# Tuning an antibody Fv against ribosomal protein L17

The target is 50S ribosomal protein L17 from Pseudomonadota.

Target sequence: MRHGHRGRKFGRKRSQRKALLTGLASSLVRYEQIRTTLAKAKDIRPIVEKLVTVGKKGDLAATRRAFSILRDNELVKKLSILGDRYKTRHGGYTRIMKAGFRYGDMAPMAIIEFIDRDPNAKPKKPAEATDSGADEATTKSVEAAAS

Starting Fv, with each chain numbered sequentially: VH: QVQLQQSDAELVKPGASVKISCKASGYTDTGYSIHWVKQKPEQGLEWIGYIDMDNGYTKYNEKFKGKATLTADKSSSTAYMQLNSLTSEDSAVYFCKMQAFGYWGQGTTLTVSS VL: DIVMTQSQKFMSTSLGNRVSVTCKASQNVGISLAWFQQKPGQSPKTLIYSASVRHSGVPDRFTGSGSGTDFTLTINNVQSEDLAEYFCQQHSSTPFTFGGGTKLEIK

Co-folded model of the target and the binder:
């Protein structure tokens, strides 16, 4: 790991990436709809859909696995509710919709949401201030957790 | 608002068949299921089966296999239930329901005259 | 088939009171339990799904609790419009069976 002093960056990048993706996945589970970059939406989709599948099982091993990823008992309870919602669905619990570009850097943006999402899962007042607030708050939470 | 609109009440003779429709509106996604429920007067509710609106997958209560056939037209957001070989025991109100949101249709009354 | 039992067929209460409707499953259904309200001549309306989640537009005086085999719908501060029949339904395994119903009367 000697090319351009990137060895520590690779290890730190993996930990930061895991924390970022975990934070975004947690926000999607909590709010059922988030706005983020298209790349991040595609990265978290398989993570979140796997978590919902774990919630469908509902056994102790599944609960422990979900907690090891989310580290939040309320989100693990939420996964049971999501698993119940999609009990009769045969795959594909989320969708990604392109949502234009971010003004400053023209990053392609997307909305990722659960199919049949609960519109009341998002707090109206805080979400009104920043519709992409889950992304910003998740990034801030993820960075804080990682440090 | 999400609404499930069912077809009108039917009066039919024994041995006939009937097809009841359930059209979803106010909902743009096809990734839901439509469930069918039977209610006889002054009696409980019986689950008949469901159809996945996206891929046409069906699951039936064994009691209603051969009696009920569930189909869907994805392009019109309409589910159908056909009931065959009608008898007086099939006289009931039939509801459709959207599983994930739990919205119910208004019901379709079927009367099989004996 | 999973049998859903609502042992109280009729319940009577006064305005403003708290009432609890119970539902028992013959085997473990986890949280896969919904509650419906049906007024005479009307279609059912979903109150609660996943044992405790209120459906859209349902007043917060309706709460659901329980898991496994024993479930309760609690109506706080009973209103005159709560005169209805209440049904539970499990959706843990097919066929998705309903309870027999509980009629709530308001004195």
């Amino acid at each position: 790991m000697r090319h351009g002093h990137r060895g520590r960056k690779f290890g730190r990048k993996r930990s930061q990436r895991k924390a970022l993706l975990t934070g975004l996945a947690s926000s999607l589970v909590r709010y059922e709809q988030i706005r983020t970059t298209l790349a991040k939406a595609k990265d978290i989709r398989p993570i979140v859909e796997k978590l919902v599948t774990v919630g469908k099982k509902g056994d102790l091993a599944a609960t422990r696995r979900a907690f090891s990823i989310l580290r939040d008992n309320e989100l693990v309870k939420k996964l049971s509710i999501l698993g119940d919602r999609y009990k009769t669905r045969h795959g594909g619990y989320t969708r990604i919709m392109k949502a234009g570009f971010r003004y400053g850097d023209m990053a392609p943006m997307a909305i990722i949401e659960f199919i049949d999402r609960d519109p009341n899962a998002k707090p109206k007042k805080p979400a009104e201030a920043t519709d992409s607030g889950a992304d910003e708050a998740t990034t801030k939470s993820v960075e804080a957790a990682a440090s | 608002q999400v609404q499930l609109q069912q077809s009108d009440a039917e009066l039919v003779k024994p041995g006939a068949s009937v097809k009841i429709s359930c059209k979803a509106s106010g909902y743009t996604d096809t990734g839901y299921s439509i469930h069918w429920v039977k209610q006889k007067p002054e009696q409980g509710l019986e689950w008949i089966g469901y159809i996945d609106m996206d891929n046409g997958y069906t699951k039936y209560n064994e009691k209603f296999k051969g009696k009920a056939t569930l189909t869907a037209d994805k392009s019109s957001s309409t589910a159908y239930m056909q009931l065959n070989s009608l008898t007086s025991e099939d006289s009931a109100v039939y509801f459709c329901k959207m599983q994930a949101f739990g919205y119910w249709g208004q019901g379709t009354t079927l009367t099989v005259s004996s | 088939d999973i049998v859903m039992t609502q042992s109280q067929k009729f319940m009577s209460t006064s305005l403003g009171n708290r009432v609890s409707v119970t539902c028992k499953a013959s085997q473990n259904v986890g949280i896969s339990l919904a509650w419906f309200q049906q007024k005479p001549g009307q279609s059912p309306k979903t109150l609660i799904y996943s044992a405790s989640v209120r459906h859209s537009g349902v007043p917060d005086r309706f709460t659901g609790s329980g898991s496994g085999t024993d479930f309760t719908l609690t109506i706080n501060n009973v209103q005159s419009e709560d005169l209805a029949e209440y049904f539970c339904q499990q959706h843990s395994s097919t066929p998705f069976t309903f309870g027999g119903g509980t009629k709530l009367e308001i004195k």

All structures and outcomes here are computed, so each verdict reflects a predicted interface and not a laboratory measurement.

## The VH loops and CDR-L3

Trial 1. What happens when VH G31L, in CDR-H1, is combined with VH Y57N, in CDR-H2?

Prediction: The pair ranks worse than the starting design and is dropped. Originally, the VH Gly31 backbone hydrogen-bonds to target Arg89, and VH Tyr57 rests against target His90. The mutant cannot be placed reliably on the target. Added bulk at 31 or the missing ring at 57 could be responsible, but the trial cannot separate them.

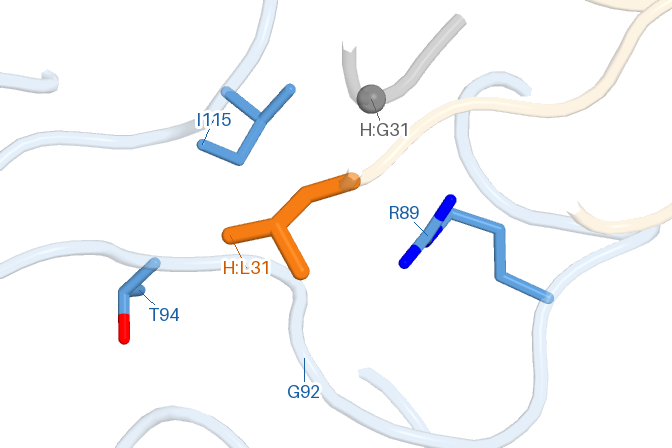
VH G31L near target Arg89, Thr94 and Ile115, with the old side chain in gray, the new one in orange and target residues in blue. Dashes in these pictures mark polar contacts in a single prediction; the text goes by what most predictions agree on, which may be fewer bonds.

Trial 2. How does VL F96P, in CDR-L3, compare with the start?

Prediction: It ranks far better and becomes the running best. The phenylalanine lies against target Thr88, whereas the proline makes no lasting contact, and the whole Fv shifts. VH Thr30 now hydrogen-bonds to target Arg95, VH Asp52 forms a salt bridge with target Arg89, and VH Phe101 meets target Pro119, while VL Ser50 leaves target Ile81. The benefit therefore seems indirect: a smaller, more rigid residue may let VH settle into a more favorable position.

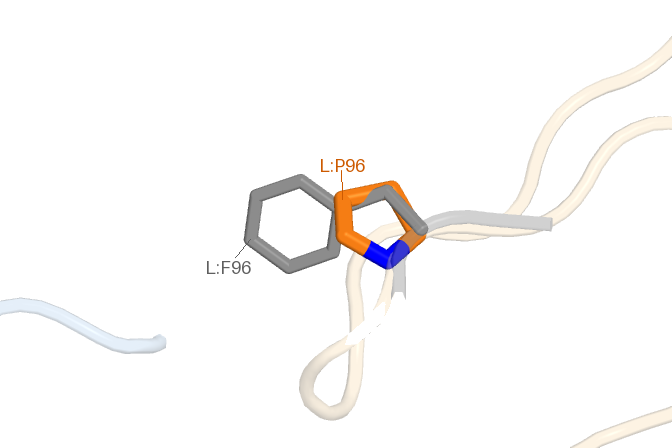
VL F96P, with the old binder laid onto the new pose and no target residue close enough to be drawn.

## CDR-H3 and its neighbors

Trial 3. What do VH A100H and VH F101P do together in CDR-H3?

Prediction: The modelled interface improves, and both mutations join the running best. VH Ala100 sits against target Asp116, while the larger histidine reaches target Arg85 and Asp118. Proline at 101 keeps the phenylalanine's contact with target Pro119.

CDR-H1 adjusts too. VH Gly31 gains a backbone hydrogen bond to target Glu113, and VH Asp29 moves away from that like charge, although the hydrogen bonds from VH Thr30 to target Arg95 and VH Ser33 to target Asp116 are lost. Longer reach and a stiffer loop may both help, but neither mutation can be credited alone.

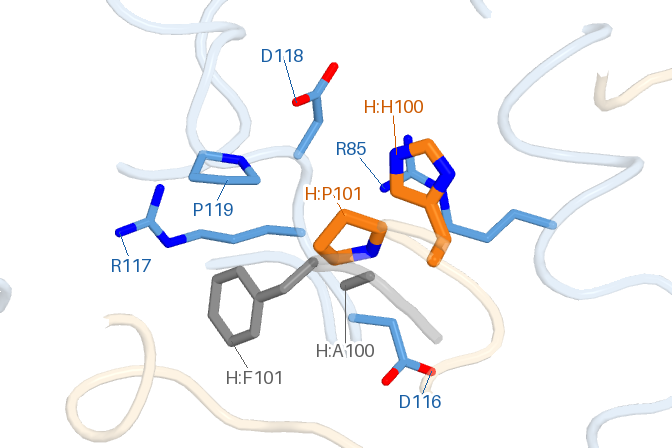
VH A100H and F101P with target Arg85, Asp116, Asp118 and Pro119.

Trial 4. Does VH D54G, in CDR-H2, change the ranking?

Prediction: The mutation is predicted to be neutral and is not kept. VH Asp54 forms a salt bridge with target Arg95, which glycine only grazes. Meanwhile, VH Ser33 and Gln99 pick up contacts with target Asp116. These may compensate, or the salt bridge may contribute little to begin with.

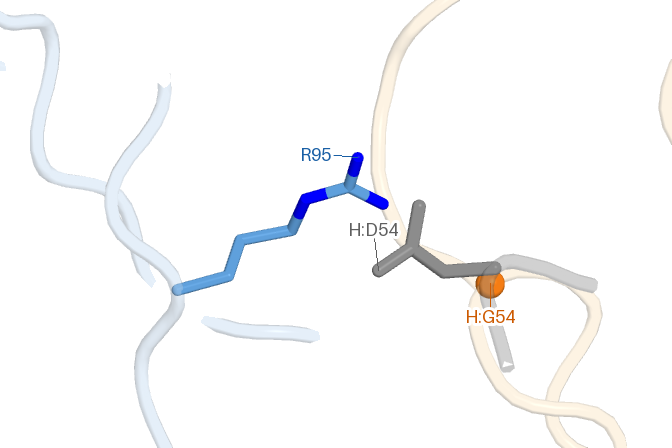
VH D54G beside target Arg95.

Trial 5. How does VH P101L fare in CDR-H3?

Prediction: It scores below the running best, so proline stays. Leucine gives up the packing against target Pro119 and merely brushes target Asp116. VH His100 also stops packing against target Asp118, and VH Thr30 against target Arg117. Both proline and phenylalanine reach Pro119, which suggests that a ring suits this spot and that hydrophobicity alone is not enough.

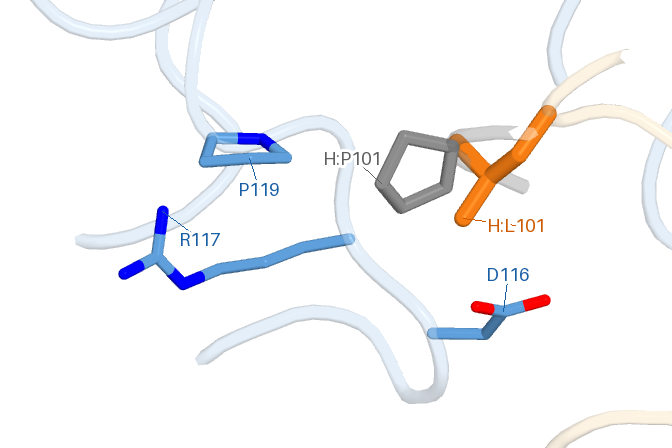
VH P101L with target Asp116, Arg117 and Pro119.

## Along CDR-H1

Trial 6. What is the effect of VH G31A?

Prediction: Predicted affinity is essentially unchanged, and glycine stays. Alanine preserves the main-chain hydrogen bonds to target Glu113 and the target Asp116 backbone, and its methyl group adds packing against target Arg95 and Ile115. There appears to be room for a small side chain, but filling it brings no clear reward.

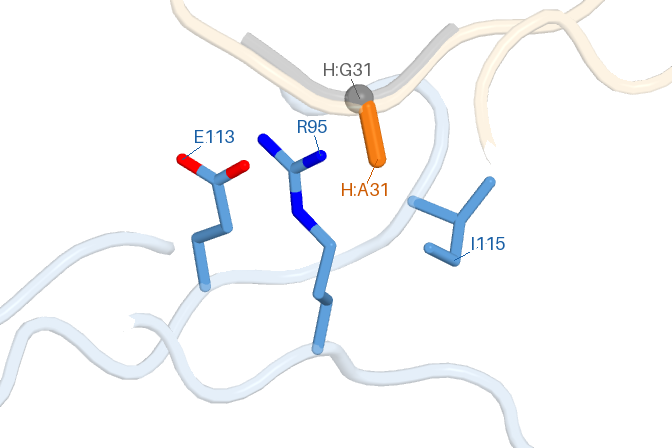
VH G31A with target Arg95, Glu113 and Ile115.

Trial 7. And VH Y32H, one position along?

Prediction: It ranks level with the running best and is set aside. Either ring makes only glancing contact with target Asp116. VH Ser33 and Gln99 gain contacts with that aspartate, while VH Gly31 loses its bond to target Glu113 and VH Asp54 its packing on target Arg95. The side chain at 32 seems to matter little to recognition.

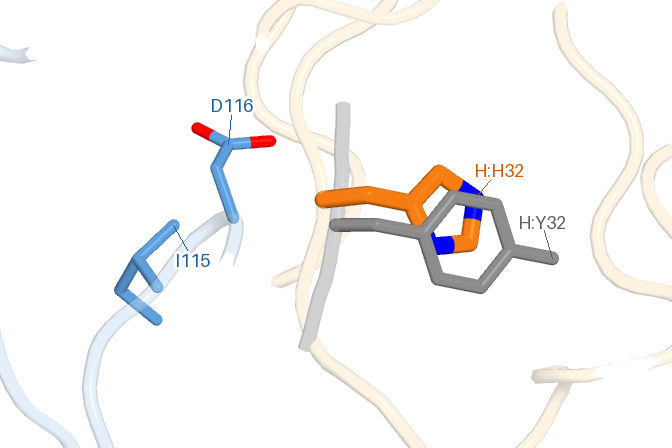
VH Y32H near target Ile115 and Asp116.

Trial 8. What does VH S33T do?

Prediction: It scores above the running best and is carried forward. Serine hydrogen-bonds to target Asp116 through its backbone, and threonine keeps that bond while also engaging Asp116 with its side chain. VH Gln99 packs against the same aspartate, and VH Asp29 gains a salt bridge with target Arg95, at the price of approaching target Glu113. VH Tyr27, Thr30 and Gly31 lose contacts with target Pro119, Arg117 and Glu113, respectively.

Threonine's branched side chain may hold its hydroxyl in place more firmly. Serine makes a similar bond in trials 4 and 7 without a net gain, so the bond alone is probably not the whole explanation.

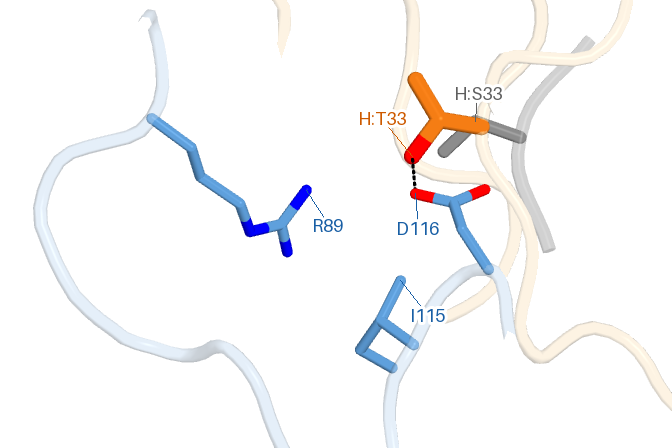
VH S33T with target Arg89, Ile115 and Asp116.

Trial 9. With threonine now at 33, how does VH G31A fare?

Prediction: Again it ranks about the same and is not adopted. Like glycine, alanine pairs its backbone with that of target Asp116, and it once more touches target Arg95 and Ile115. The repeat suggests that the main chain does the useful work here.

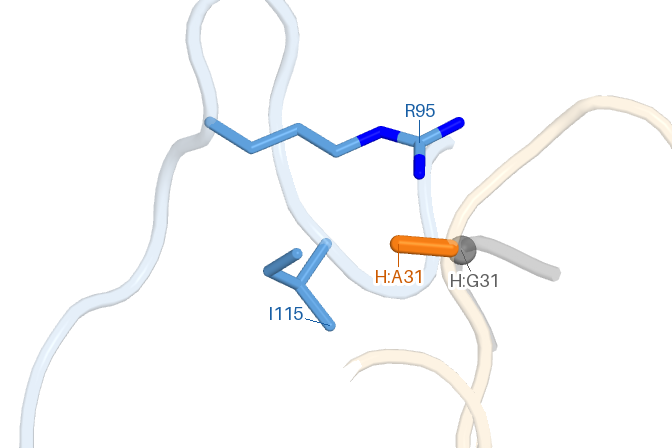
VH G31A with target Arg95 and Ile115.

## CDR-L1, CDR-H2 and the start of CDR-H3

Trial 10. Does VL L33V, in CDR-L1, make a difference?

Prediction: The modelled interface neither improves nor deteriorates, so leucine remains. Neither residue has a persistent contact with the target, and exchanging one aliphatic side chain for a shorter one apparently leaves the binding surface undisturbed.

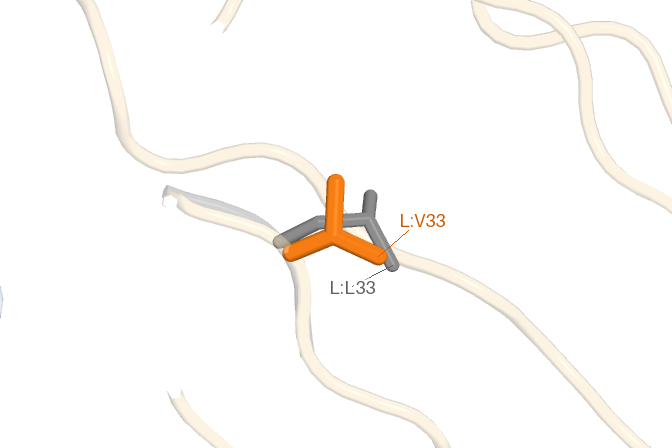
VL L33V, with no target residue close enough to be drawn.

Trial 11. What follows from VH D52Y, in CDR-H2?

Prediction: It scores on a par with the running best and is not retained. The aspartate's salt bridge with target Arg89 gives way to tyrosine packing against that arginine, and VH Lys59 loses its hydrogen bond to the target Thr88 backbone. Arginine can pair with either a carboxylate or an aromatic ring, which may explain the even trade.

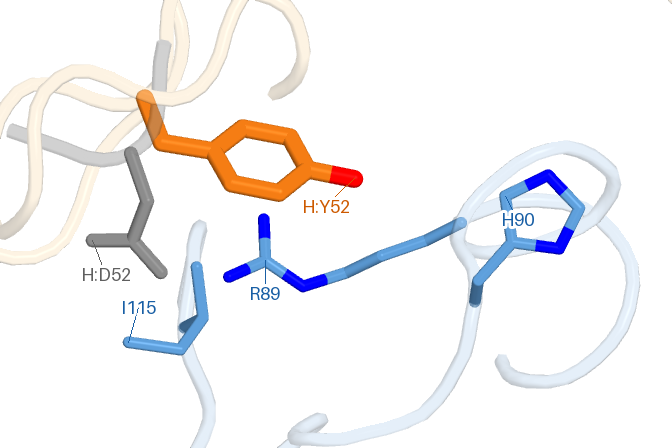
VH D52Y with target Arg89, His90 and Ile115.

Trial 12. How does VH Q99S, in CDR-H3, compare?

Prediction: Predicted affinity holds steady, and glutamine stays. VH Gln99 hydrogen-bonds to the target Arg85 backbone and leans on target Asp116, while the shorter serine loses that bond and hardly reaches Asp116. VH His100 switches its hydrogen bond from target Asp118 to Arg85, perhaps making up the difference. The salt bridge from VH Asp29 to target Arg95 also disappears without an evident cost.

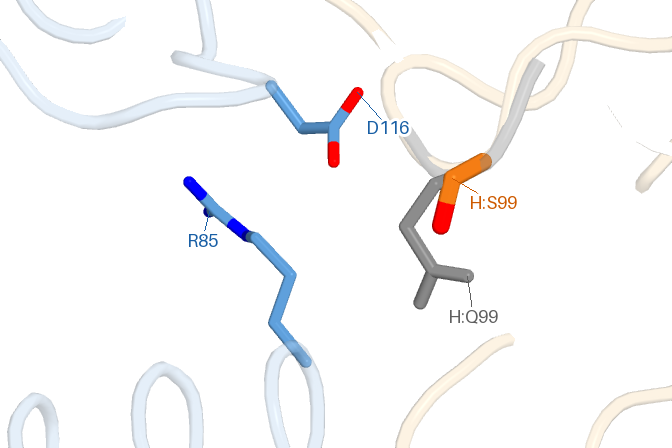
VH Q99S with target Arg85 and Asp116.

Trial 13. What if VH Q99S is paired with VH Y50Q, in CDR-H2?

Prediction: The combination is predicted to be neutral, and neither mutation is kept. VH Tyr50 only skims target Thr88 and Arg89, and glutamine has no stable contact there. Ser99 behaves as before, with VH His100 again switching partners, while VL His91 stops packing against target Asp84. Comparison with trial 12 suggests that the tyrosine adds little in this pose.

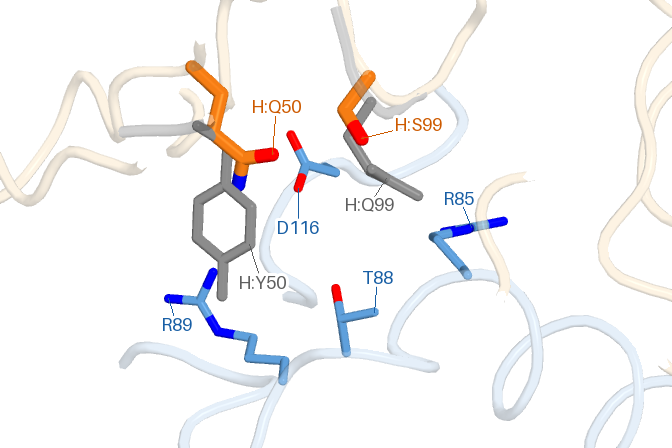
VH Y50Q and Q99S with target Arg85, Thr88, Arg89 and Asp116.

Trial 14. Does VH N55S, also in CDR-H2, alter the picture?

Prediction: Its rank is much the same, so asparagine remains. VH Asn55 lies just within reach of target Arg89, and serine falls short of it. Such a marginal contact probably has little to lose.

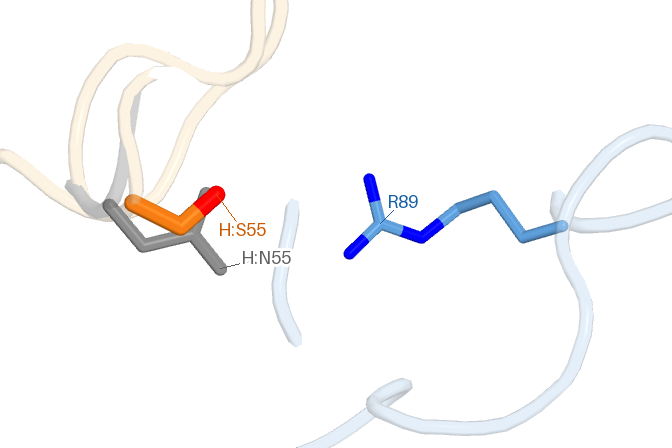
VH N55S near target Arg89.

Trial 15. What does VL S32N do in CDR-L1?

Prediction: It scores about level with the running best and is left out. Asparagine preserves serine's hydrogen bond to target Asp84 and adds packing against target Lys87. Elsewhere, VH Thr33 gains a hydrogen bond to target Arg89, VH Asp29 trades its salt bridge with target Arg95 for a backbone bond, and VH His100 loses its bond to target Asp118. Either small polar residue seems able to serve Asp84.

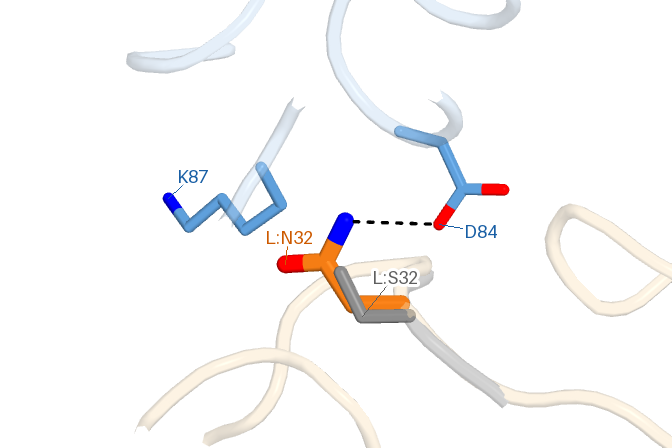
VL S32N with target Asp84 and Lys87.

## What the target wants

The overall best design comes from trial 8 and carries VL F96P with VH S33T, A100H and F101P. It ranks far better than the start, and its interface is modelled with confidence.

Its sequence: VH: QVQLQQSDAELVKPGASVKISCKASGYTDTGYTIHWVKQKPEQGLEWIGYIDMDNGYTKYNEKFKGKATLTADKSSSTAYMQLNSLTSEDSAVYFCKMQHPGYWGQGTTLTVSS VL: DIVMTQSQKFMSTSLGNRVSVTCKASQNVGISLAWFQQKPGQSPKTLIYSASVRHSGVPDRFTGSGSGTDFTLTINNVQSEDLAEYFCQQHSSTPPTFGGGTKLEIK

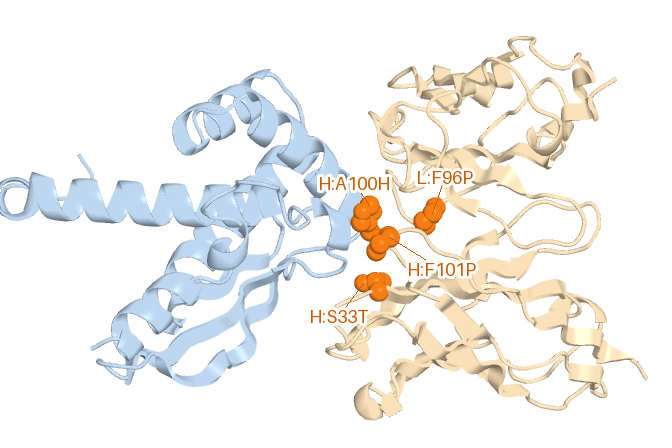
The whole final complex, with the target in pale blue, the binder in pale orange and side chains that differ from the start as orange spheres.

The predictions favor a binder that surrounds two target aspartates with hydrogen-bonding partners. Target Asp116 is held by the VH Gly31 backbone and by VH Thr33, with glycine or alanine acceptable at 31 and threonine preferred to serine at 33. Target Asp84, on a helix, is met by the polar VL residues Ser32, Ser50 and His91, and asparagine also serves at 32.

In CDR-H3, the favored pairing is VH His100, spanning target Arg85 and Asp118, with VH Pro101 against target Pro119. The largest predicted gain comes from proline in place of phenylalanine at VL 96, apparently by changing how the Fv sits.

Target Arg89 and Arg95 form salt bridges with VH Asp52, Asp54 and Asp29, yet each bridge can be lost without a clear predicted penalty. VH 32, 50, 55 and 99 and VL 33 also tolerate the replacements tried. The predictions argue against phenylalanine at VL 96, leucine at VH 101 and, at least in the starting design, the combination of VH G31L and Y57N.